# Fitting a nanobody to a thioredoxin-like surface

A protein surface that mixes charged, polar and hydrophobic groups poses a problem of balance: a binder has to cover the hydrophobic atoms while compensating the polar ones for the water they lose. Such a site was examined on a thioredoxin-like fold domain-containing protein from a Gammaproteobacteria bacterium.

The target sequence was: MVKRRKWKTPMAAAGLALWLVLGRASALPQALDLAAEAAQARRDCVPLLLEFATTSCEWCQLLEREVLDPTRRNPDYRSRAHMRKLLLDGDRMLRDFDGSLTAPQHLAARYRVELTPTVLFLDTEGQELAERLVGVGLLDFYGAYLDRSLEQAAKALRETGRCAAAGPVSSGPAGADAPPAAGAD

The starting nanobody was: EVQLVESGGGLVQAGGSLRLSCAASGFTGSISLMTWYRQAPGKEREWVAAITSSGSSNYADSVKGRFTISRDNSKNTVYLQMNSLKPEDTAVYYCNVFYETENLLSRLYWGQGTQVTVSS

Folding the sequences together gives this model.
Amino acid sequence: MVKRRKWKTPMAAAGLALWLVLGRASALPQALDLAAEAAQARRDCVPLLLEFATTSCEWCQLLEREVLDPTRRNPDYRSRAHMRKLLLDGDRMLRDFDGSLTAPQHLAARYRVELTPTVLFLDTEGQELAERLVGVGLLDFYGAYLDRSLEQAAKALRETGRCAAAGPVSSGPAGADAPPAAGAD
Amino acid sequence: EVQLVESGGGLVQAGGSLRLSCAASGFTGSISLMTWYRQAPGKEREWVAAITSSGSSNYADSVKGRFTISRDNSKNTVYLQMNSLKPEDTAVYYCNVFYETENLLSRLYWGQGTQVTVSS
């Protein structure tokens, strides 16, 4: 008995061609661990941008493809926001900002999200920093509304010092602003 | 016209069971998420359970193991089987649905509620 089953190698080129033909779907990464996502946003001192979406929401998919994902990939925006998606009809538990497990529907109830897409701008504890964006409105103007809310959120982060433990509120020697006087926050 | 009608509420003794139904009508598109909430007197409305179009379910900690959510897609109806009921389950129970509109947004619609009263 000398021969073994010797089969042709599979068509690897066909697999590559299929991948290229499909192209890369442009979508925001899902947030399944808000505590971890908030920790990343805190290290970078940027707001956490959460899009609330559903799997069948075509305007969510369009907004993600045409605006949110290109913005996330833009090097000029990497230092402006940590951008993630939360699926309201997802079937997985999430880790909440406090590390406890929760359902995506419970998070939507907390933020009173009743329409998708809805975009929130959050600090590392899940508090809203800027005007939320509800629906899409006129898609051509969405980028301007997004920029305005990101500017508001960045300003709020600087004023509260929540993105750094030793920032304006300083945790060194209990000195200036740790916890600071009201004027320092 | 879009309508959600809850039924099955009533008075039951602690330890008992009730089955709530919520029938959705007037929807012409897909319903991606069907959810139960409740509101006790003097309290804020709280989430209870949800079920996706694929049949995956999630529950609030306070009801996990006692309540079961299910749906019948052919009837656009969501159910809440409530077992081992406690007085703290006393509330008005509301269903809601996320519904994809003609402009392809998803919107949340609410029912009018059904009263559940659990006596000790």

All structures and changes in binding came from computation, and none was determined by experiment. Residues were numbered sequentially along each chain, without an antibody scheme. Each step was made on, and compared with, the best design so far, called the reference.

## The CDR3 loop and its surroundings

The first step combined S30I and L108K, and predicted affinity was essentially unchanged. Binder position 30 had no lasting contact with either side chain. Lys108 retained the leucine's packing and backbone hydrogen bond with target Glu114 and added a bond to the backbone of target Val113. Neither this nor a new salt bridge between binder Glu44 and target Arg112 brought a net benefit, so the starting design remained the reference.

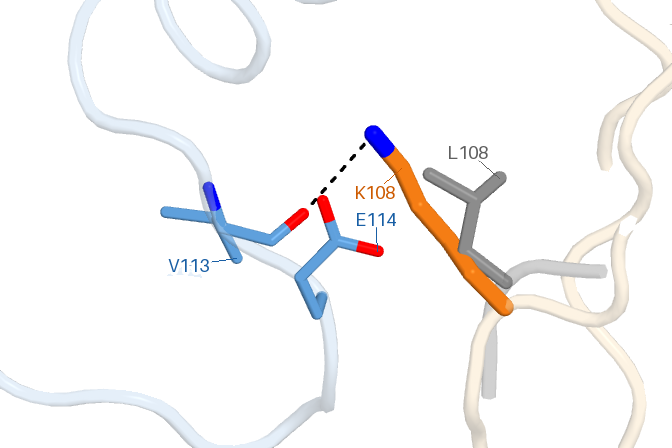
L108K beside target Val113 and Glu114, with the old side chain in gray, the new one in orange and target residues in blue. Each close-up shows one of several predicted models, with close polar atoms joined by dashes; the discussion ignores those that don't recur across predictions.

Step 2, F98S with N103R, made the nanobody far less likely to bind, by the model. Binder Phe98 had rested against target Leu88 and Glu114, while Asn103 had a backbone hydrogen bond to target Trp59. The variant could not be placed reliably. Loss of aromatic packing was a plausible cause, although the arginine may have contributed.

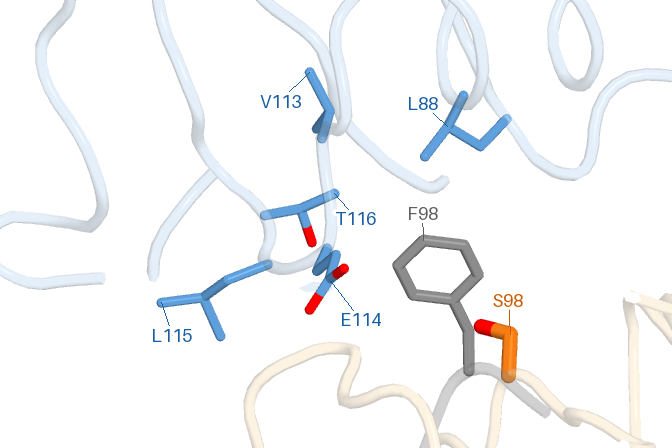
F98S among target Leu88 and Val113 to Thr116.

The pair S32R and A50Y ranked lower in step 3. The small binder residues Ser32 and Ala50 had lain against target Asp89 and Gln105, respectively. Their replacements may have been too bulky, but no dependable structure emerged to show this.

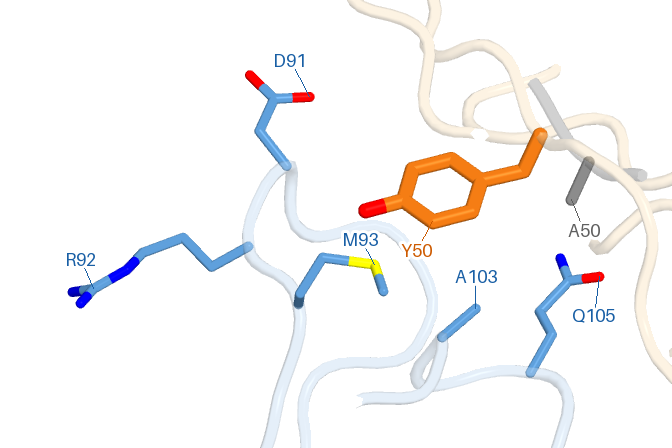
A50Y near target Asp91, Met93, Ala103 and Gln105.

In step 4, L33S and L104K raised predicted affinity. Binder Leu33 had touched target Asp89 and Gln105, whereas serine hydrogen-bonded to Gln105, arguably a better match for these polar neighbors. Binder Lys104 preserved the backbone bond to target Trp59 and added both a backbone bond and a salt bridge to the acidic target Glu58. The bridge from binder Glu44 to target Arg112 also appeared. The substitutions could not be credited separately, and both entered the reference.

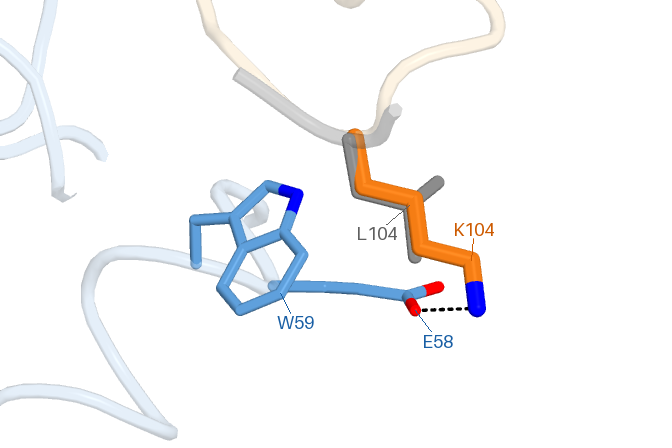
L104K beside target Glu58 and Trp59.

## CDR1 and the CDR3 backbone contacts

Step 5 introduced S32Y and S33M, a combination predicted to be harmful. Binder Tyr32 stayed against target Asp89 and reached target Ser56 with a hydrogen bond, while Met33 exchanged the serine's hydrogen bond for packing against target Leu88 and Gln105. The added contacts did not explain the decline, though larger side chains may have fitted this region poorly.

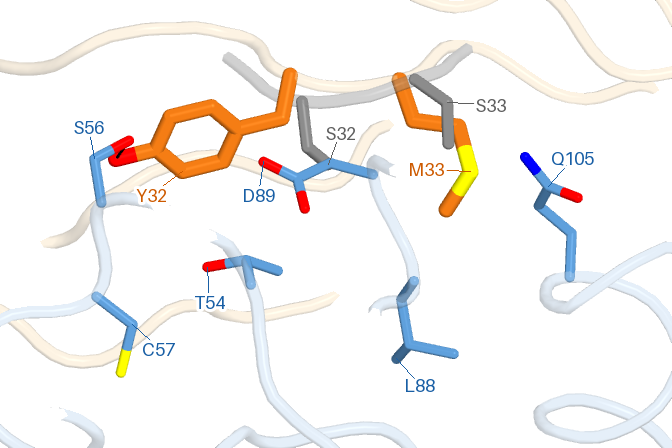
S32Y and S33M near target Ser56, Leu88, Asp89 and Gln105, with the old binder overlaid on the new pose.

With S106F alone, in step 6, predicted affinity fell sharply. Binder Ser106 had been hydrogen-bonded to target Thr54 and had paired its backbone with that of target Thr116. No convincing complex was obtained with phenylalanine, which lacks the hydroxyl and was probably too large for a place where the two backbones met.

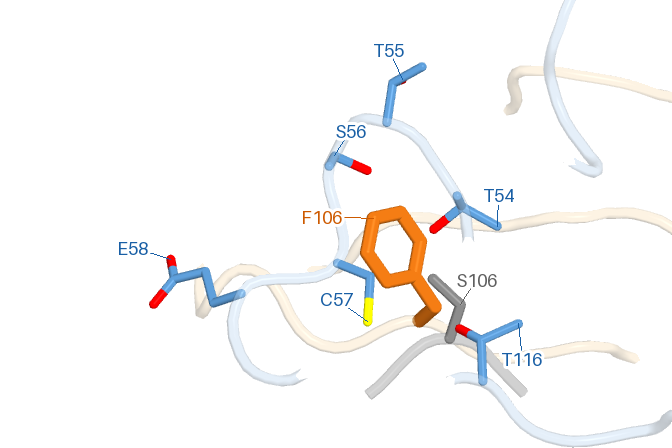
S106F near target Thr54, Cys57 and Thr116, with the variant overlaid on the earlier design's pose.

L108M, the substitution in step 7, ranked below the reference. Methionine made the same packing and backbone contacts with target Glu114 as leucine had. Elsewhere, however, binder Phe98 lost its contact with that glutamate and binder Glu44 lost its salt bridge, suggesting an indirect cost.

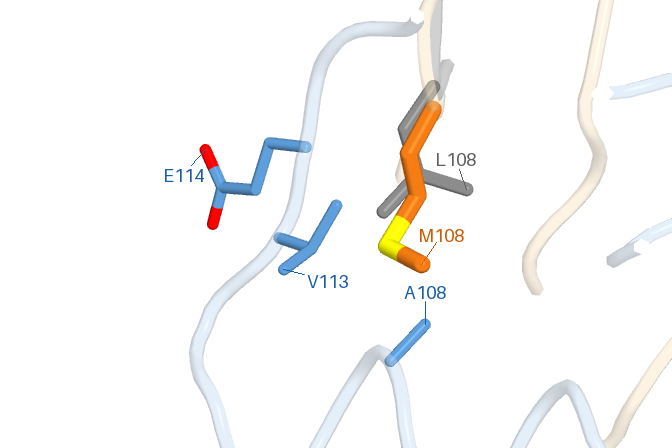
L108M beside target Ala108, Val113 and Glu114.

In step 8, N103G was predicted to be harmless but of no advantage, and it was not retained. The asparagine's backbone hydrogen bond to target Trp59 disappeared and glycine found no persistent partner, which implied that the bond contributed little.

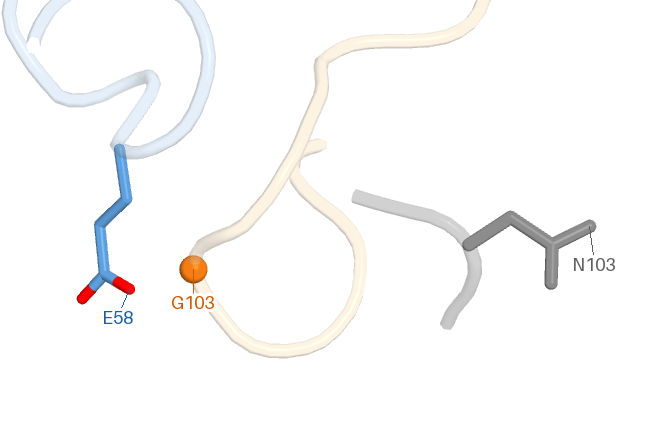
N103G near target Glu58, with the old binder overlaid on the new pose.

## CDR2 and the surface around target Trp59 and Leu115

Step 9 paired S33R with N58L and ranked far lower. Binder Ser33 had been hydrogen-bonded to target Gln105, and binder Asn58 had touched target Met93. The variant's position on the target was uncertain. Crowding by the long arginine was one possible explanation, but the leucine could not be cleared of a role.

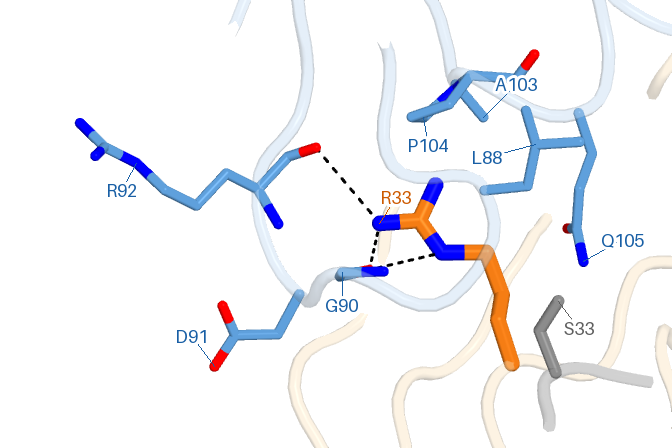
S33R near target Leu88, Asp91 and Gln105.

N58F and L105Y, in step 10, made binding more likely by the model, and both were carried forward. Binder Phe58 extended the contact with target Met93 to Asp91, Arg92 and Ala103. Binder Tyr105 kept the leucine's target partners, Trp59 and Leu115, and also reached Pro117 and Gly135. Binder Thr52 gained a hydrogen bond to target Asp91, while Ser33 lost its bond to target Gln105. Broader coverage by one or both rings probably accounted for the gain.

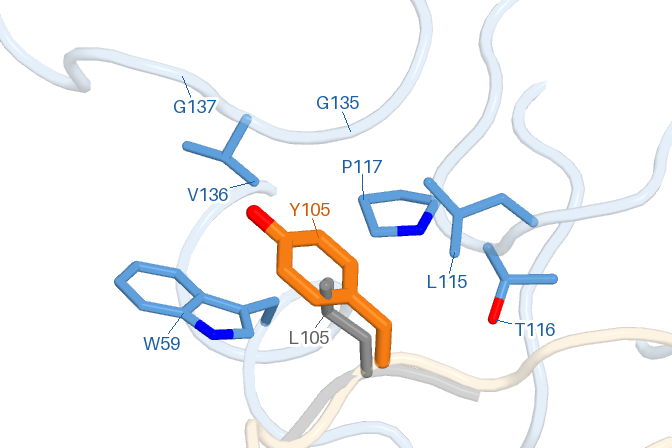
L105Y among target Trp59, Leu115, Pro117 and Gly135.

For F98V with Y105T, step 11, predicted affinity was much lower. Binder Val98 only grazed the target, and Thr105 retained just Leu115 of the tyrosine's target partners. The nanobody shifted, forming hydrogen bonds to target Gln105 and His106 that apparently could not make up for the missing rings.

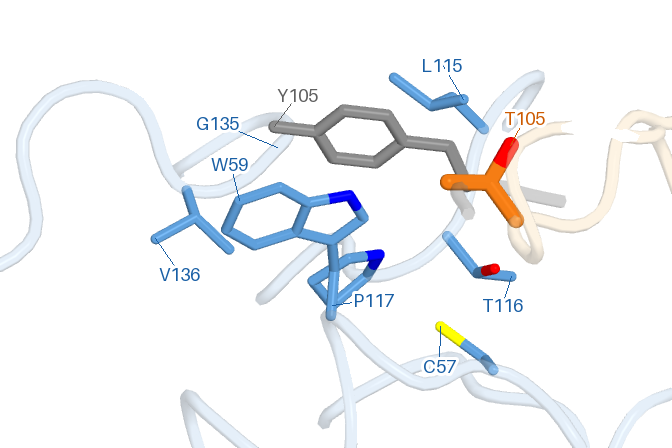
Y105T near target Trp59, Leu115, Pro117 and Gly135.

Step 12, E100I with Y105I, was predicted to be very harmful. Binder position 100 made only marginal contact near target Ser56 before and after. Ile105 still met target Trp59 and Leu115 but fell short of Pro117 and Gly135. The cost could have come from that shorter reach, from placing a hydrophobic residue among polar groups at position 100, or from both.

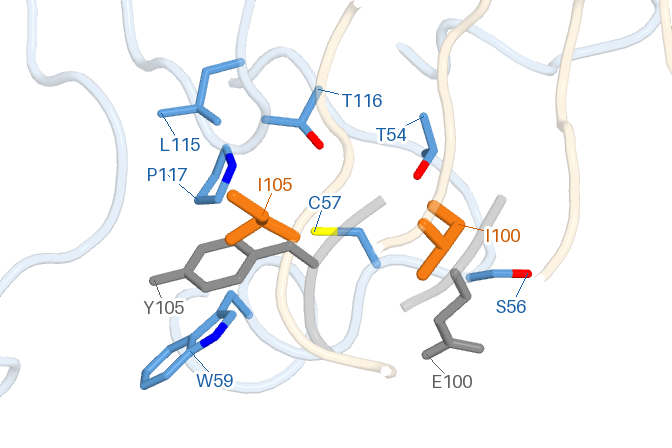
E100I and Y105I near target Thr54, Ser56, Trp59 and Leu115.

## The surface around target Leu88 and Asp89

S33W and S54N lowered predicted affinity in step 13 + 1 of the series only after an intervening pair had been assessed; that pair, F98R and S106D, came first, as step 13, and ranked far lower. No reliable complex was found. The substitutions placed charges where binder Phe98 had covered target Leu88 and Glu114 and where Ser106 had fitted against target Thr54 and Thr116, and burying either charge may have been costly.

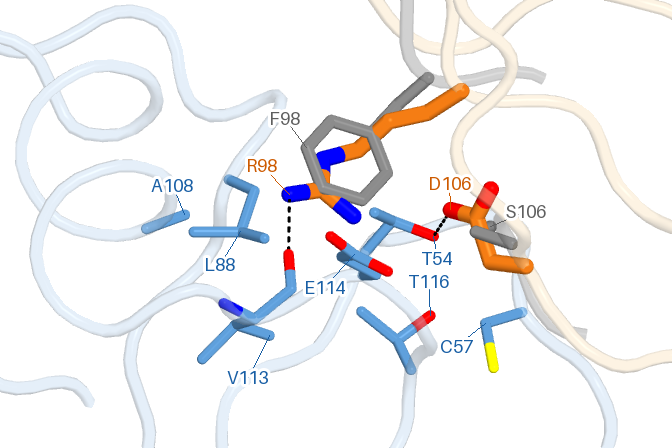
F98R and S106D near target Thr54, Leu88, Glu114 and Thr116.

Step 14, S33W with S54N, ranked below the reference. Binder Trp33 lay against target Asp89 and Gln105, where serine had made little contact. Asn54 preserved a hydrogen bond to target Asp91, but binder Thr52 lost its own. Bulk at position 33 again seemed unwelcome, although its effect was not isolated.

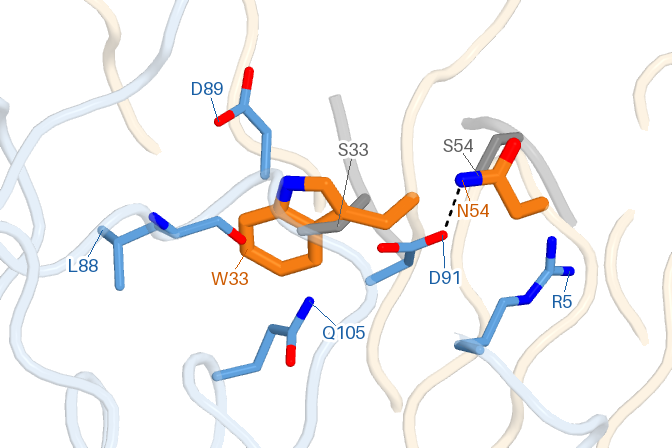
S33W and S54N near target Asp89, Asp91 and Gln105.

F98W, tested alone in step 15, was predicted to be helpful and joined the reference. Tryptophan kept the contacts with target Leu88 and Glu114 and spread onto Val113, Leu115 and Thr116, while binder Tyr37 gained a hydrogen bond to the backbone of target Gln105. The larger ring appeared to fill this space more completely.

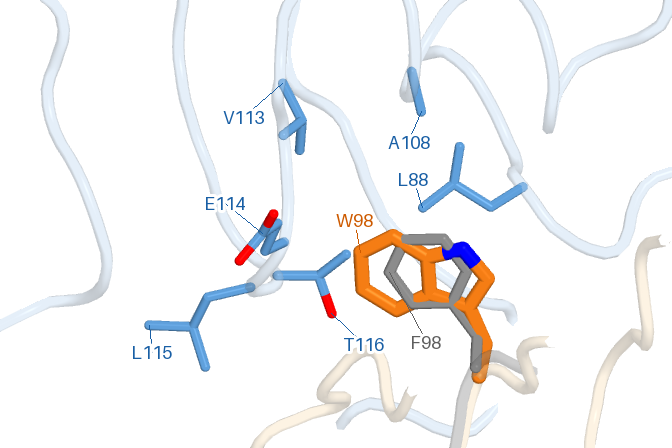
F98W among target Leu88 and Val113 to Thr116.

Step 16 combined S32V with N103G and ranked higher, giving a new reference. Binder Val32 added target Thr54 to the existing contact with Asp89. Gly103 traded the bond to target Trp59 for backbone pairing with target Glu58. Binder Glu100 no longer lay close to that like charge and bonded to the backbone of target Cys57, although Lys104 lost its salt bridge. Since N103G had been neutral earlier, the gain may have come from valine or from glycine in its new context.

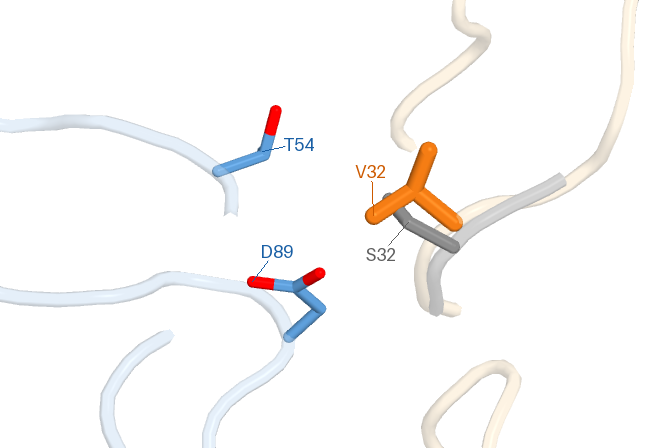
S32V beside target Thr54 and Asp89.

## The interface as a whole

The best design carried S32V, L33S, N58F, F98W, N103G, L104K and L105Y. It ranked far above the start, and its interface was predicted with confidence.

Its sequence was: EVQLVESGGGLVQAGGSLRLSCAASGFTGSIVSMTWYRQAPGKEREWVAAITSSGSSFYADSVKGRFTISRDNSKNTVYLQMNSLKPEDTAVYYCNVWYETEGKYSRLYWGQGTQVTVSS

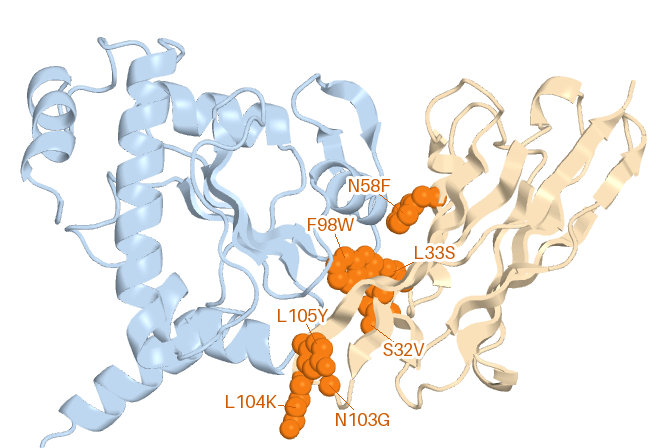
The final complex, with the target in pale blue, the binder in pale orange and side chains that differ from the start as orange spheres.

The predictions favored an interface carried largely by CDR3, whose backbone paired with target Glu58, Trp59, Glu114 and Thr116. Single substitutions supported a large aromatic residue at binder position 98, serine over phenylalanine at 106, and leucine over methionine at 108. Paired substitutions pointed, less directly, to aromatic rings at 58 and 105, a compact residue at 32 and a small polar one at 33. Glycine at 103 and lysine at 104 suited the loop, although the lysine's salt bridge appeared dispensable. The predictions disfavored small or charged residues at 98, bulk or charge at 106, short branched side chains at 105, and large ones at 32, 33 and 50.